User: What surface of the target does this nanobody cover?

Expert: It covers a patch of beta strands and a neighbouring helix on a TonB family protein from Bradyrhizobium. All structures and binding effects here are predictions, and none is a measurement.

User: Here are the sequences, each numbered sequentially rather than by an antibody scheme.

Target: MSSFQGQMRRAVESALIYPASARATGQHGRARVTFDYLDGRVSGISLSQSSGSSVLDQAALATIRSAHYPPPPPEMSHRTLHLSIFVEFKGGT

Starting nanobody: EVQLVESGGGLVEAGGSLRLSCVASGLTFSDYDMAWFRQVPGQEREFVSHISTFGSTTYYADSVKGRFTISRDNAKNAMYLQMNELKPDDTAVYYCAALDPDLLFIDSPESMKFWGQGTQVTVSS

Folding the sequences together gives this model.
Amino acid sequence: MSSFQGQMRRAVESALIYPASARATGQHGRARVTFDYLDGRVSGISLSQSSGSSVLDQAALATIRSAHYPPPPPEMSHRTLHLSIFVEFKGGT
Amino acid sequence: EVQLVESGGGLVEAGGSLRLSCVASGLTFSDYDMAWFRQVPGQEREFVSHISTFGSTTYYADSVKGRFTISRDNAKNAMYLQMNELKPDDTAVYYCAALDPDLLFIDSPESMKFWGQGTQVTVSS
């Protein structure tokens, strides 16, 4: 359980691209994204908590869509999982 | 101290309705996704419904979809579950819960940071 959660979090972090326009204007924050996961595929991606920046919110959604997710543990195989994660855009300093 | 207090449970005939309330204190309520779970003695807690911090996203277990409606009022630090077309199989103790924002599974009891004490719902046939 905790290993799979760590793998999911790392997959999202690896796919994160800080938008240049947001970085240039000092925008930072975190958005909470809710989605379904089934056997390595994601769907039903929606913003459940805004970062306060529309640019960062769109980047968070794109990050969840583009991440390369691990396979499920055997006990979760062929089951739809309902997941939520913060996608954080840390500003300068 | 964080407290989640459920109310509105009771005895109702099949086909009837109940509205559950959960009032929160000791936390910044608008920072938490919230959920309802239910439990029958001798069984694990079963996911019922989930609502995002401002209500933009909701999920329902298949067994309650179309009959139950989750809502929240952040100004009142409250969450609600409207339960319509109740069936004997809905008989359980209903718990409100606040999701741990650091955990991923929105429908797992292990992802909940705070729990209420529960309120009994009994549906007679």

Each mutant is compared with the running best, initially this design. What does Tyr59Trp in the binder's CDR2 do?

Expert: It is expected to hurt. Tyr59 lies against the target's Thr34 and His82 and hydrogen-bonds to its Asp36. The mutant has no reliable docked structure, but tryptophan's extra bulk and missing hydroxyl are plausible causes.

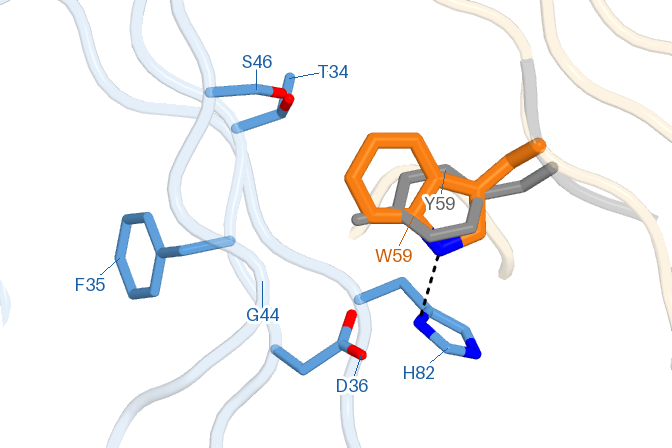
Tyr59Trp near the target's Thr34, Asp36 and His82, with the old side chain gray, the new one orange and target residues blue. Only one of the repeated predictions is pictured each time, with dashes for its possible hydrogen bonds; the discussion ignores those that don't recur across predictions.

User: And Tyr59Asp?

Expert: Predicted affinity falls, and the binder's placement becomes uncertain. Aspartate gives up the ring and would bring a negative charge toward the target's Asp36, which may repel it.

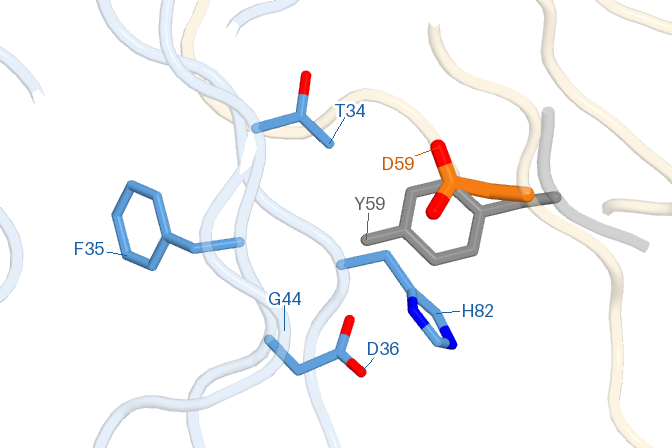
Tyr59Asp with the target's Thr34, Asp36 and His82.

User: What about Thr53Ser in CDR2 together with Asp102Trp in CDR3?

Expert: This mutant is a poorer predicted binder. Thr53 hydrogen-bonds to the backbone of the target's Ser48, and the backbone of Asp102 to the target's Arg9. Serine drops a methyl group, while tryptophan trades charge for bulk. No dependable complex emerges, and neither replacement can be blamed alone.

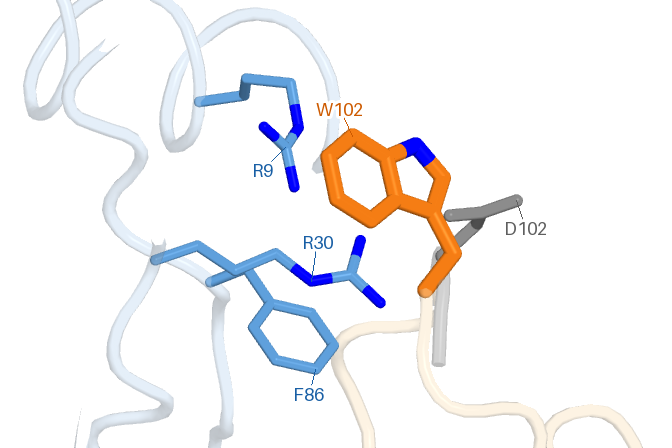
Asp102Trp with the target's Arg9, Arg30 and Phe86.

User: How does Thr57Asn in CDR2 fare?

Expert: Predicted affinity is about the same. Both side chains hydrogen-bond to the target's Ser46, so either small polar group seems adequate. The running best keeps threonine.

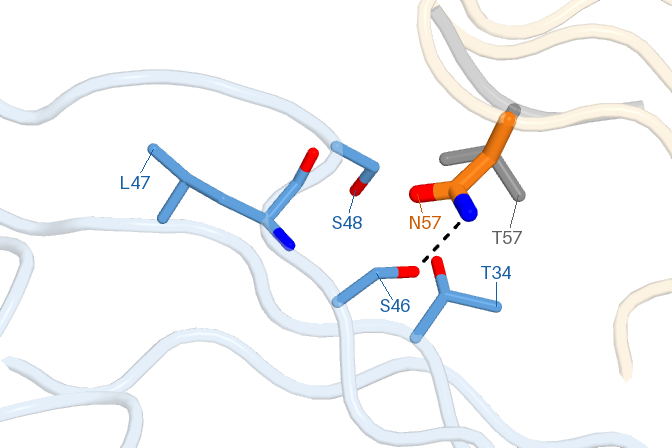
Thr57Asn beside the target's Ser46, Leu47 and Ser48.

User: What happens with Ile106Met in CDR3?

Expert: The modelled interaction gets weaker. Ile106 pairs its backbone with the target's His82 and rests against His82, Leu83 and Ser84. Isoleucine's branching favors an extended strand, which flexible methionine may hold less well, though the mutant's structure is too uncertain to confirm this.

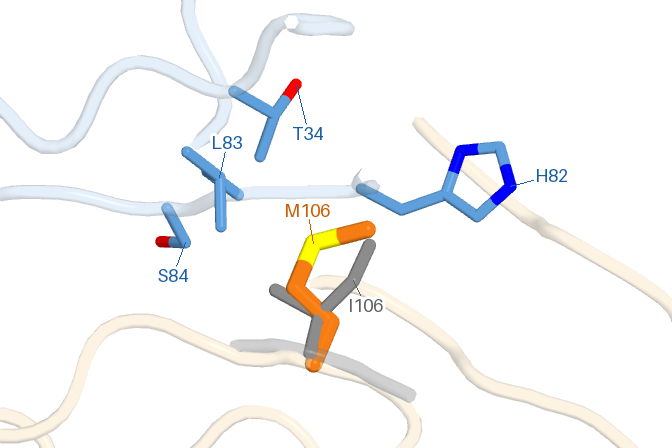
Ile106Met with the target's His82, Leu83 and Ser84.

User: And Pro101Trp, in the same loop?

Expert: It is predicted to bind more weakly. Pro101 touches the target's Phe86, and its backbone hydrogen-bonds to the target's Arg32. With tryptophan, no convincing arrangement appears. Proline's rigidity may help shape the loop, or the large ring may simply not fit.

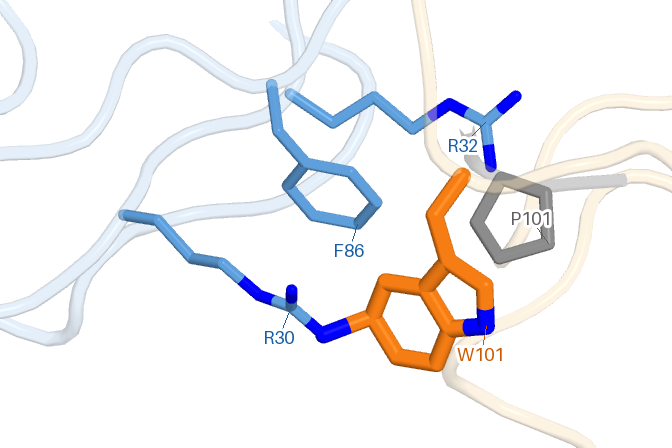
Pro101Trp with the target's Arg30, Arg32 and Phe86.

User: What does Tyr59Ser do?

Expert: Predicted affinity falls, again without a trustworthy binding position. Serine has a hydroxyl but is probably too short to reach the target's Asp36 or cover His82. Taken with tryptophan and aspartate, this suggests that tyrosine's particular shape and reach matter.

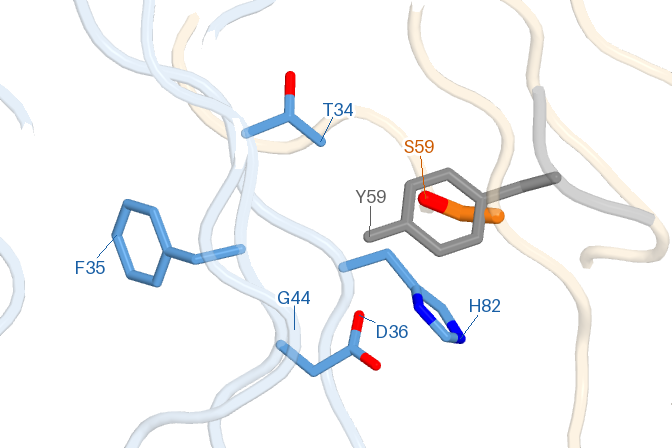
Tyr59Ser with the target's Thr34, Asp36 and His82.

User: How about Ile106Pro?

Expert: That replacement is expected to hurt, and the docking is unresolved. Proline lacks a backbone NH and fits strands poorly, so it probably disturbs the pairing with the target's His82. Like methionine, it also lacks isoleucine's branched shape.

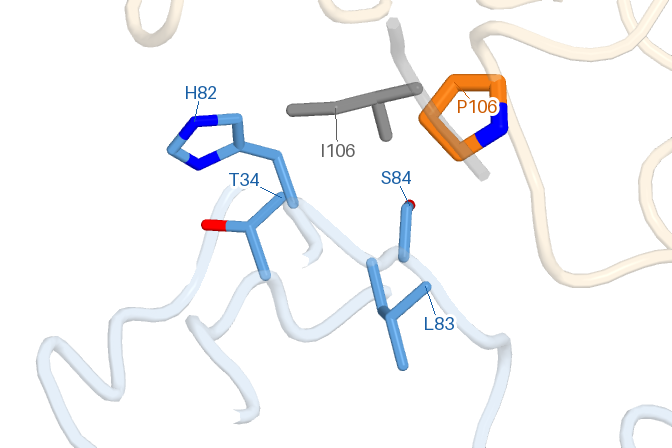
Ile106Pro beside the target's His82, Leu83 and Ser84.

User: What if Leu104Tyr and Asp107His are combined in CDR3?

Expert: The result is a poorer predicted binder. Leu104 nestles against the target's Gln5, Met8 and Ile85 and pairs its backbone with Ser84, while Asp107 leans on the target's His82. Tyrosine could crowd its site, and histidine removes a negative charge, but the mutant cannot be placed reliably and the effects are not separable.

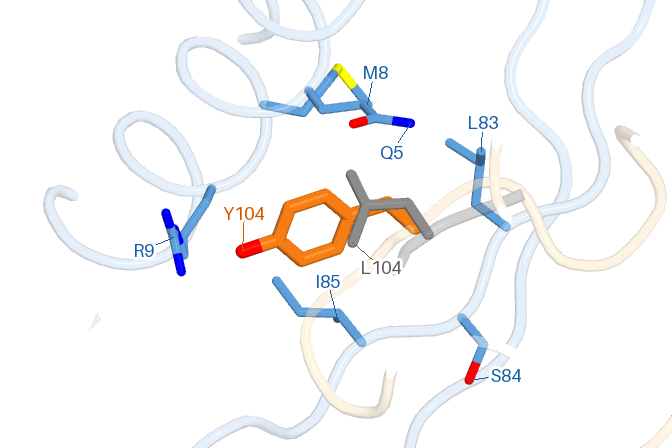
Leu104Tyr among the target's Gln5, Met8, Arg9 and Ile85.

User: And Asp31Asn in CDR1?

Expert: The modelled interaction is essentially unchanged. Asp31 only grazes the target's Gln49, and asparagine makes no lasting contact, so there seems little to lose in this design. Aspartate stays.

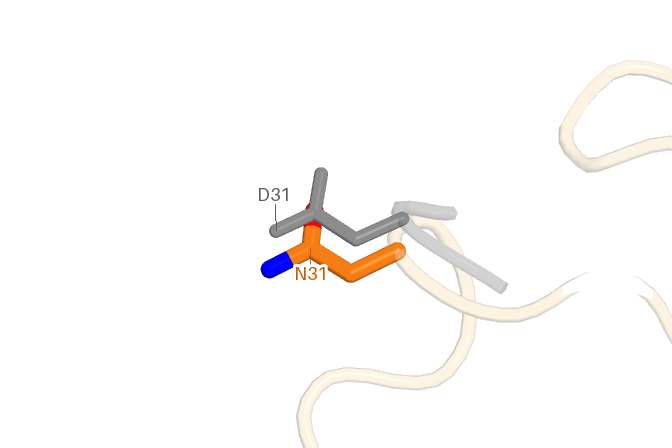
Asp31Asn, with no target residue close enough to be drawn.

User: What does Asp107Glu do?

Expert: Predicted affinity rises. Where aspartate merely rests against the target's His82, glutamate hydrogen-bonds to it, presumably because the extra methylene gives it reach. Elsewhere, the binder's Asp31 gains a salt bridge to Arg30, and its Asp33 and Thr53 gain hydrogen bonds to Ser84 and Gln49. Its Ser52 and Leu104 lose contact with Ser48 and Met8, respectively. This mutant becomes the running best.

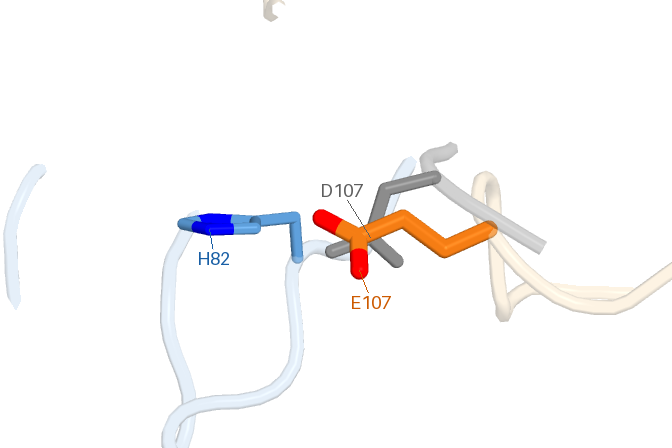
Asp107Glu beside the target's His82.

User: On that background, what about Thr57Gln with Ile106Leu?

Expert: The pair is expected to hurt. Gln57 keeps threonine's current contact with the target's Thr34 and adds a hydrogen bond to Ser46. Leu106 stays paired with the target's His82 but no longer touches Ser84. The new bonds from the binder's Asp31 and Asp33 also disappear. These losses may outweigh the gains, though neither replacement is isolated.

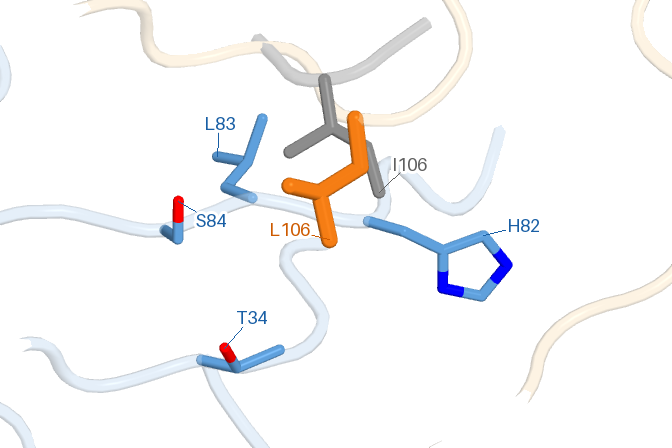
Ile106Leu with the target's His82, Leu83 and Ser84.

User: And Leu103Gly with Leu104Met, both in CDR3?

Expert: This mutant is predicted to bind more tightly. Leu103 touches the target's Gln5, whereas Gly103 hydrogen-bonds through its backbone to the target's Arg32. Met104 keeps leucine's contacts with Leu83 and Ile85 and its backbone pairing with Ser84. It lacks the hydrogen bond to Gln5 but lies along Gln5, Met8 and Arg9 of the target's helix.

Glycine may let the loop turn while flexible methionine fills the space between helix and strand, but the credit cannot be divided. The binder's Ser52 and Thr53 regain contacts with Ser48, while its Asp31 and Asp33 lose their salt bridges to Arg30 and Arg32. Both replacements join the running best.

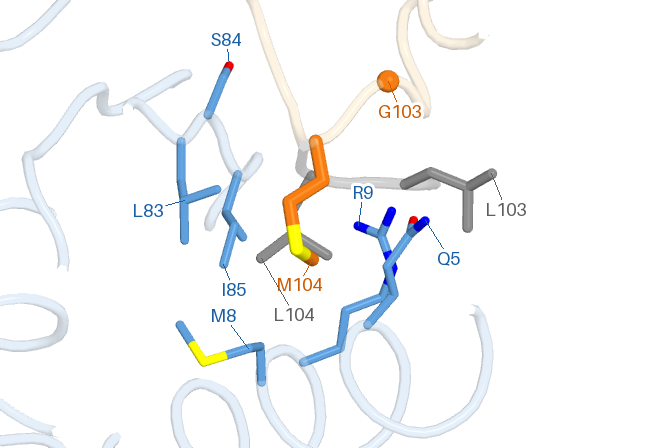
Leu103Gly and Leu104Met with the target's Gln5, Met8, Arg9, Leu83, Ser84 and Ile85.

User: What does Phe54Ser in CDR2 do?

Expert: Predicted affinity hardly moves. Phe54 has no consistent target contact in this design, and serine only brushes the target's Ser48. The running best keeps phenylalanine.

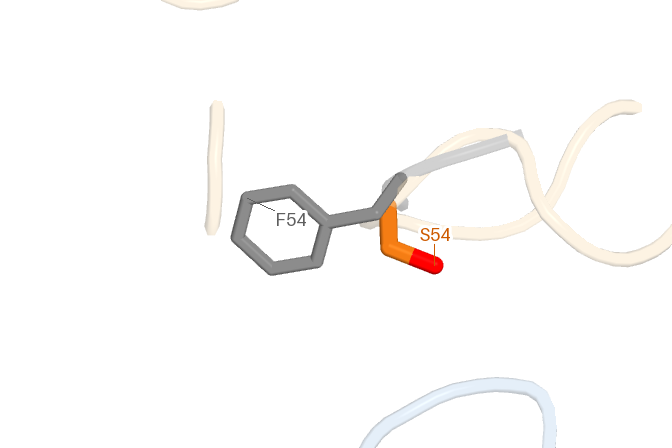
Phe54Ser, with no target residue near enough to be drawn.

User: How about Phe105Trp with Ile106Phe in CDR3?

Expert: The modelled interaction gets much weaker. Phe105 sits among the target's Met1, Phe4, Gln5, Met76 and Leu83, and tryptophan loses Phe4 and Gln5. Phe106 still touches the target's His82 and Ser84 and adds Leu83, but the backbone pairing with His82 is gone. The larger rings may prevent the loop from seating, and either or both could be responsible.

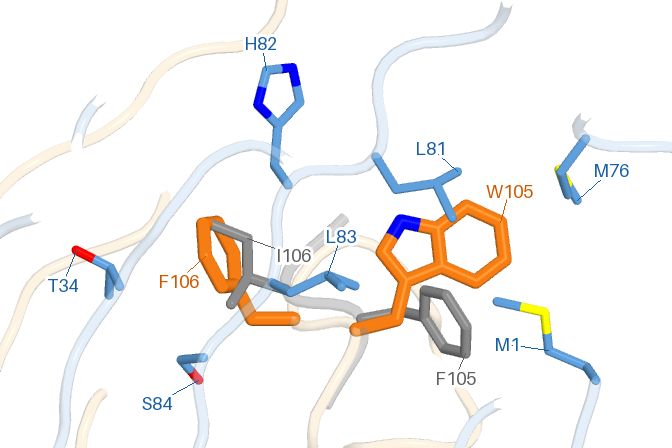
Phe105Trp and Ile106Phe with the target's Met1, Met76, His82, Leu83 and Ser84.

User: And Ser52Asp in CDR2?

Expert: It is expected to help, and it is carried into the running best. Serine and aspartate both rest against the target's Ser48, so the contacts do not explain the gain.

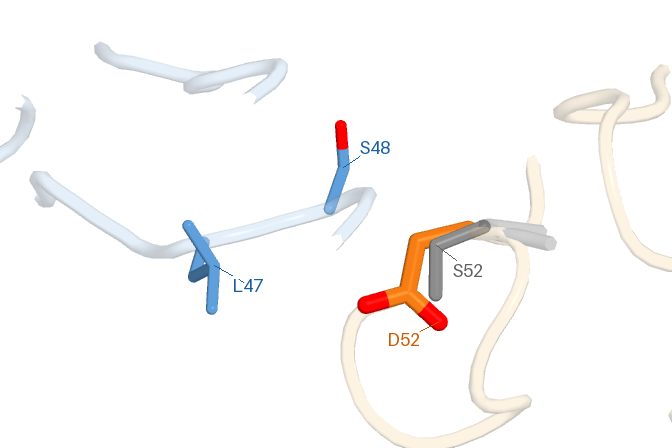
Ser52Asp beside the target's Leu47 and Ser48.

User: What happens with Ser108Tyr in CDR3?

Expert: Predicted affinity falls sharply. Ser108 has no stable target contact, while tyrosine reaches the target's Met1, Glu75 and Met76. However, the binder's Thr53 loses its backbone pairing with Ser48, and its Ile106 loses contact with Ser84. The ring seems to gain its contacts by pushing the binder out of position.

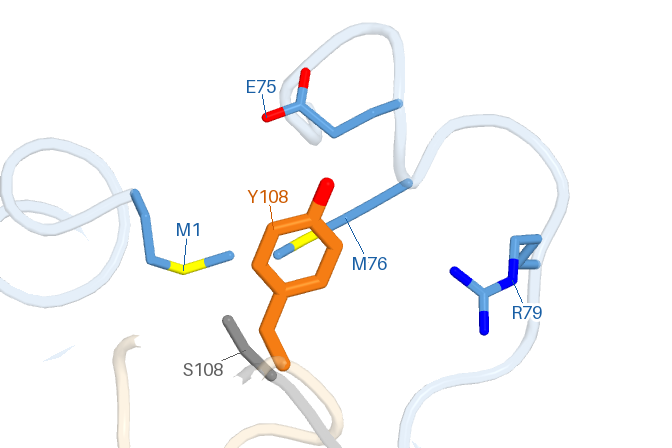
Ser108Tyr near the target's Met1, Glu75, Met76 and Arg79, with the old binder laid onto the new pose.

User: What does Phe54Ser do now that Asp52 is present?

Expert: Here it makes a poorer predicted binder. In this running best, Phe54 lies across the target's Leu47, Ser48, Gln49 and Ser50, while serine only skims Ser48. The binder's Thr53 also loses its backbone pairing with Ser48, and its Leu99 leaves Arg32. The same replacement was neutral earlier, probably because the ring was not yet engaged.

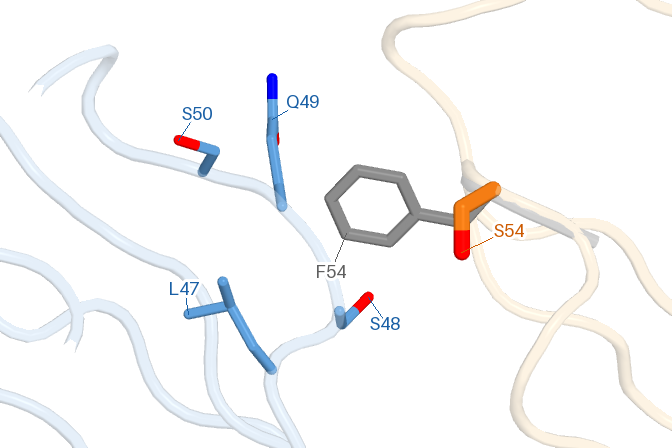
Phe54Ser with the target's Leu47, Ser48, Gln49 and Ser50.

User: And Phe105Thr?

Expert: It is predicted to bind far more weakly. Threonine makes only glancing contact with the target's Met1, Gln5, His82 and Leu83, and none with Phe4 or Met76. The binder's Phe54 and Ile106 also slip from Ser50 and Ser84, respectively. A small polar side chain apparently cannot fill this largely hydrophobic pocket.

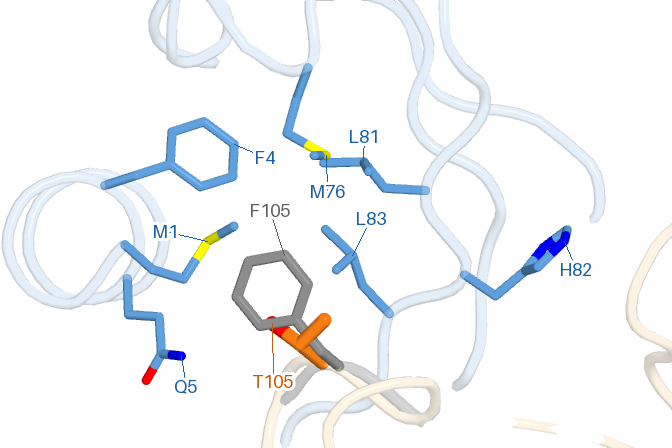
Phe105Thr with the target's Met1, Phe4, Gln5, Met76 and Leu83.

User: Which design is best overall?

Expert: The one carrying Ser52Asp, Leu103Gly, Leu104Met and Asp107Glu. It is a far better predicted binder than the start, although confidence in its modelled interface is only moderate.

Final nanobody: EVQLVESGGGLVEAGGSLRLSCVASGLTFSDYDMAWFRQVPGQEREFVSHIDTFGSTTYYADSVKGRFTISRDNAKNAMYLQMNELKPDDTAVYYCAALDPDGMFIESPESMKFWGQGTQVTVSS

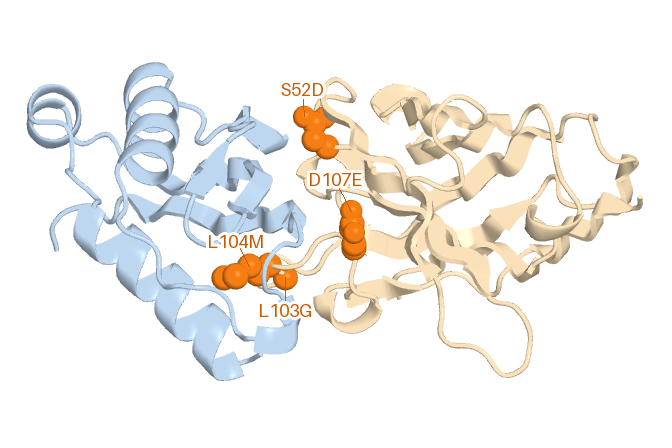
The whole final complex, with the target pale blue, the binder pale orange and the side chains that differ from the start as orange spheres.

User: What does this target want from a binder?

Expert: The predictions favor a CDR3 that pairs its backbone with the target's strand at His82 and Ser84. Along that stretch of the binder, they favor phenylalanine at 105 in the hydrophobic pocket, branched isoleucine at 106, and glutamate at 107 to reach His82. Gly103 and Met104 are favored as a pair, engaging the target's Arg32 and its helix, with Pro101 kept nearby.

In CDR2, the predictions favor aspartate at 52, Thr53 bonded to the target's Ser48, Phe54 where it can lie across Leu47 to Ser50, a small polar residue at 57, and tyrosine at 59 against His82.

They argue against shrinking Phe105, replacing Tyr59 or Ile106, and adding bulky rings to CDR3, as at 101 or 108. New contacts appear to be worth little when they cost the backbone pairing that positions the binder.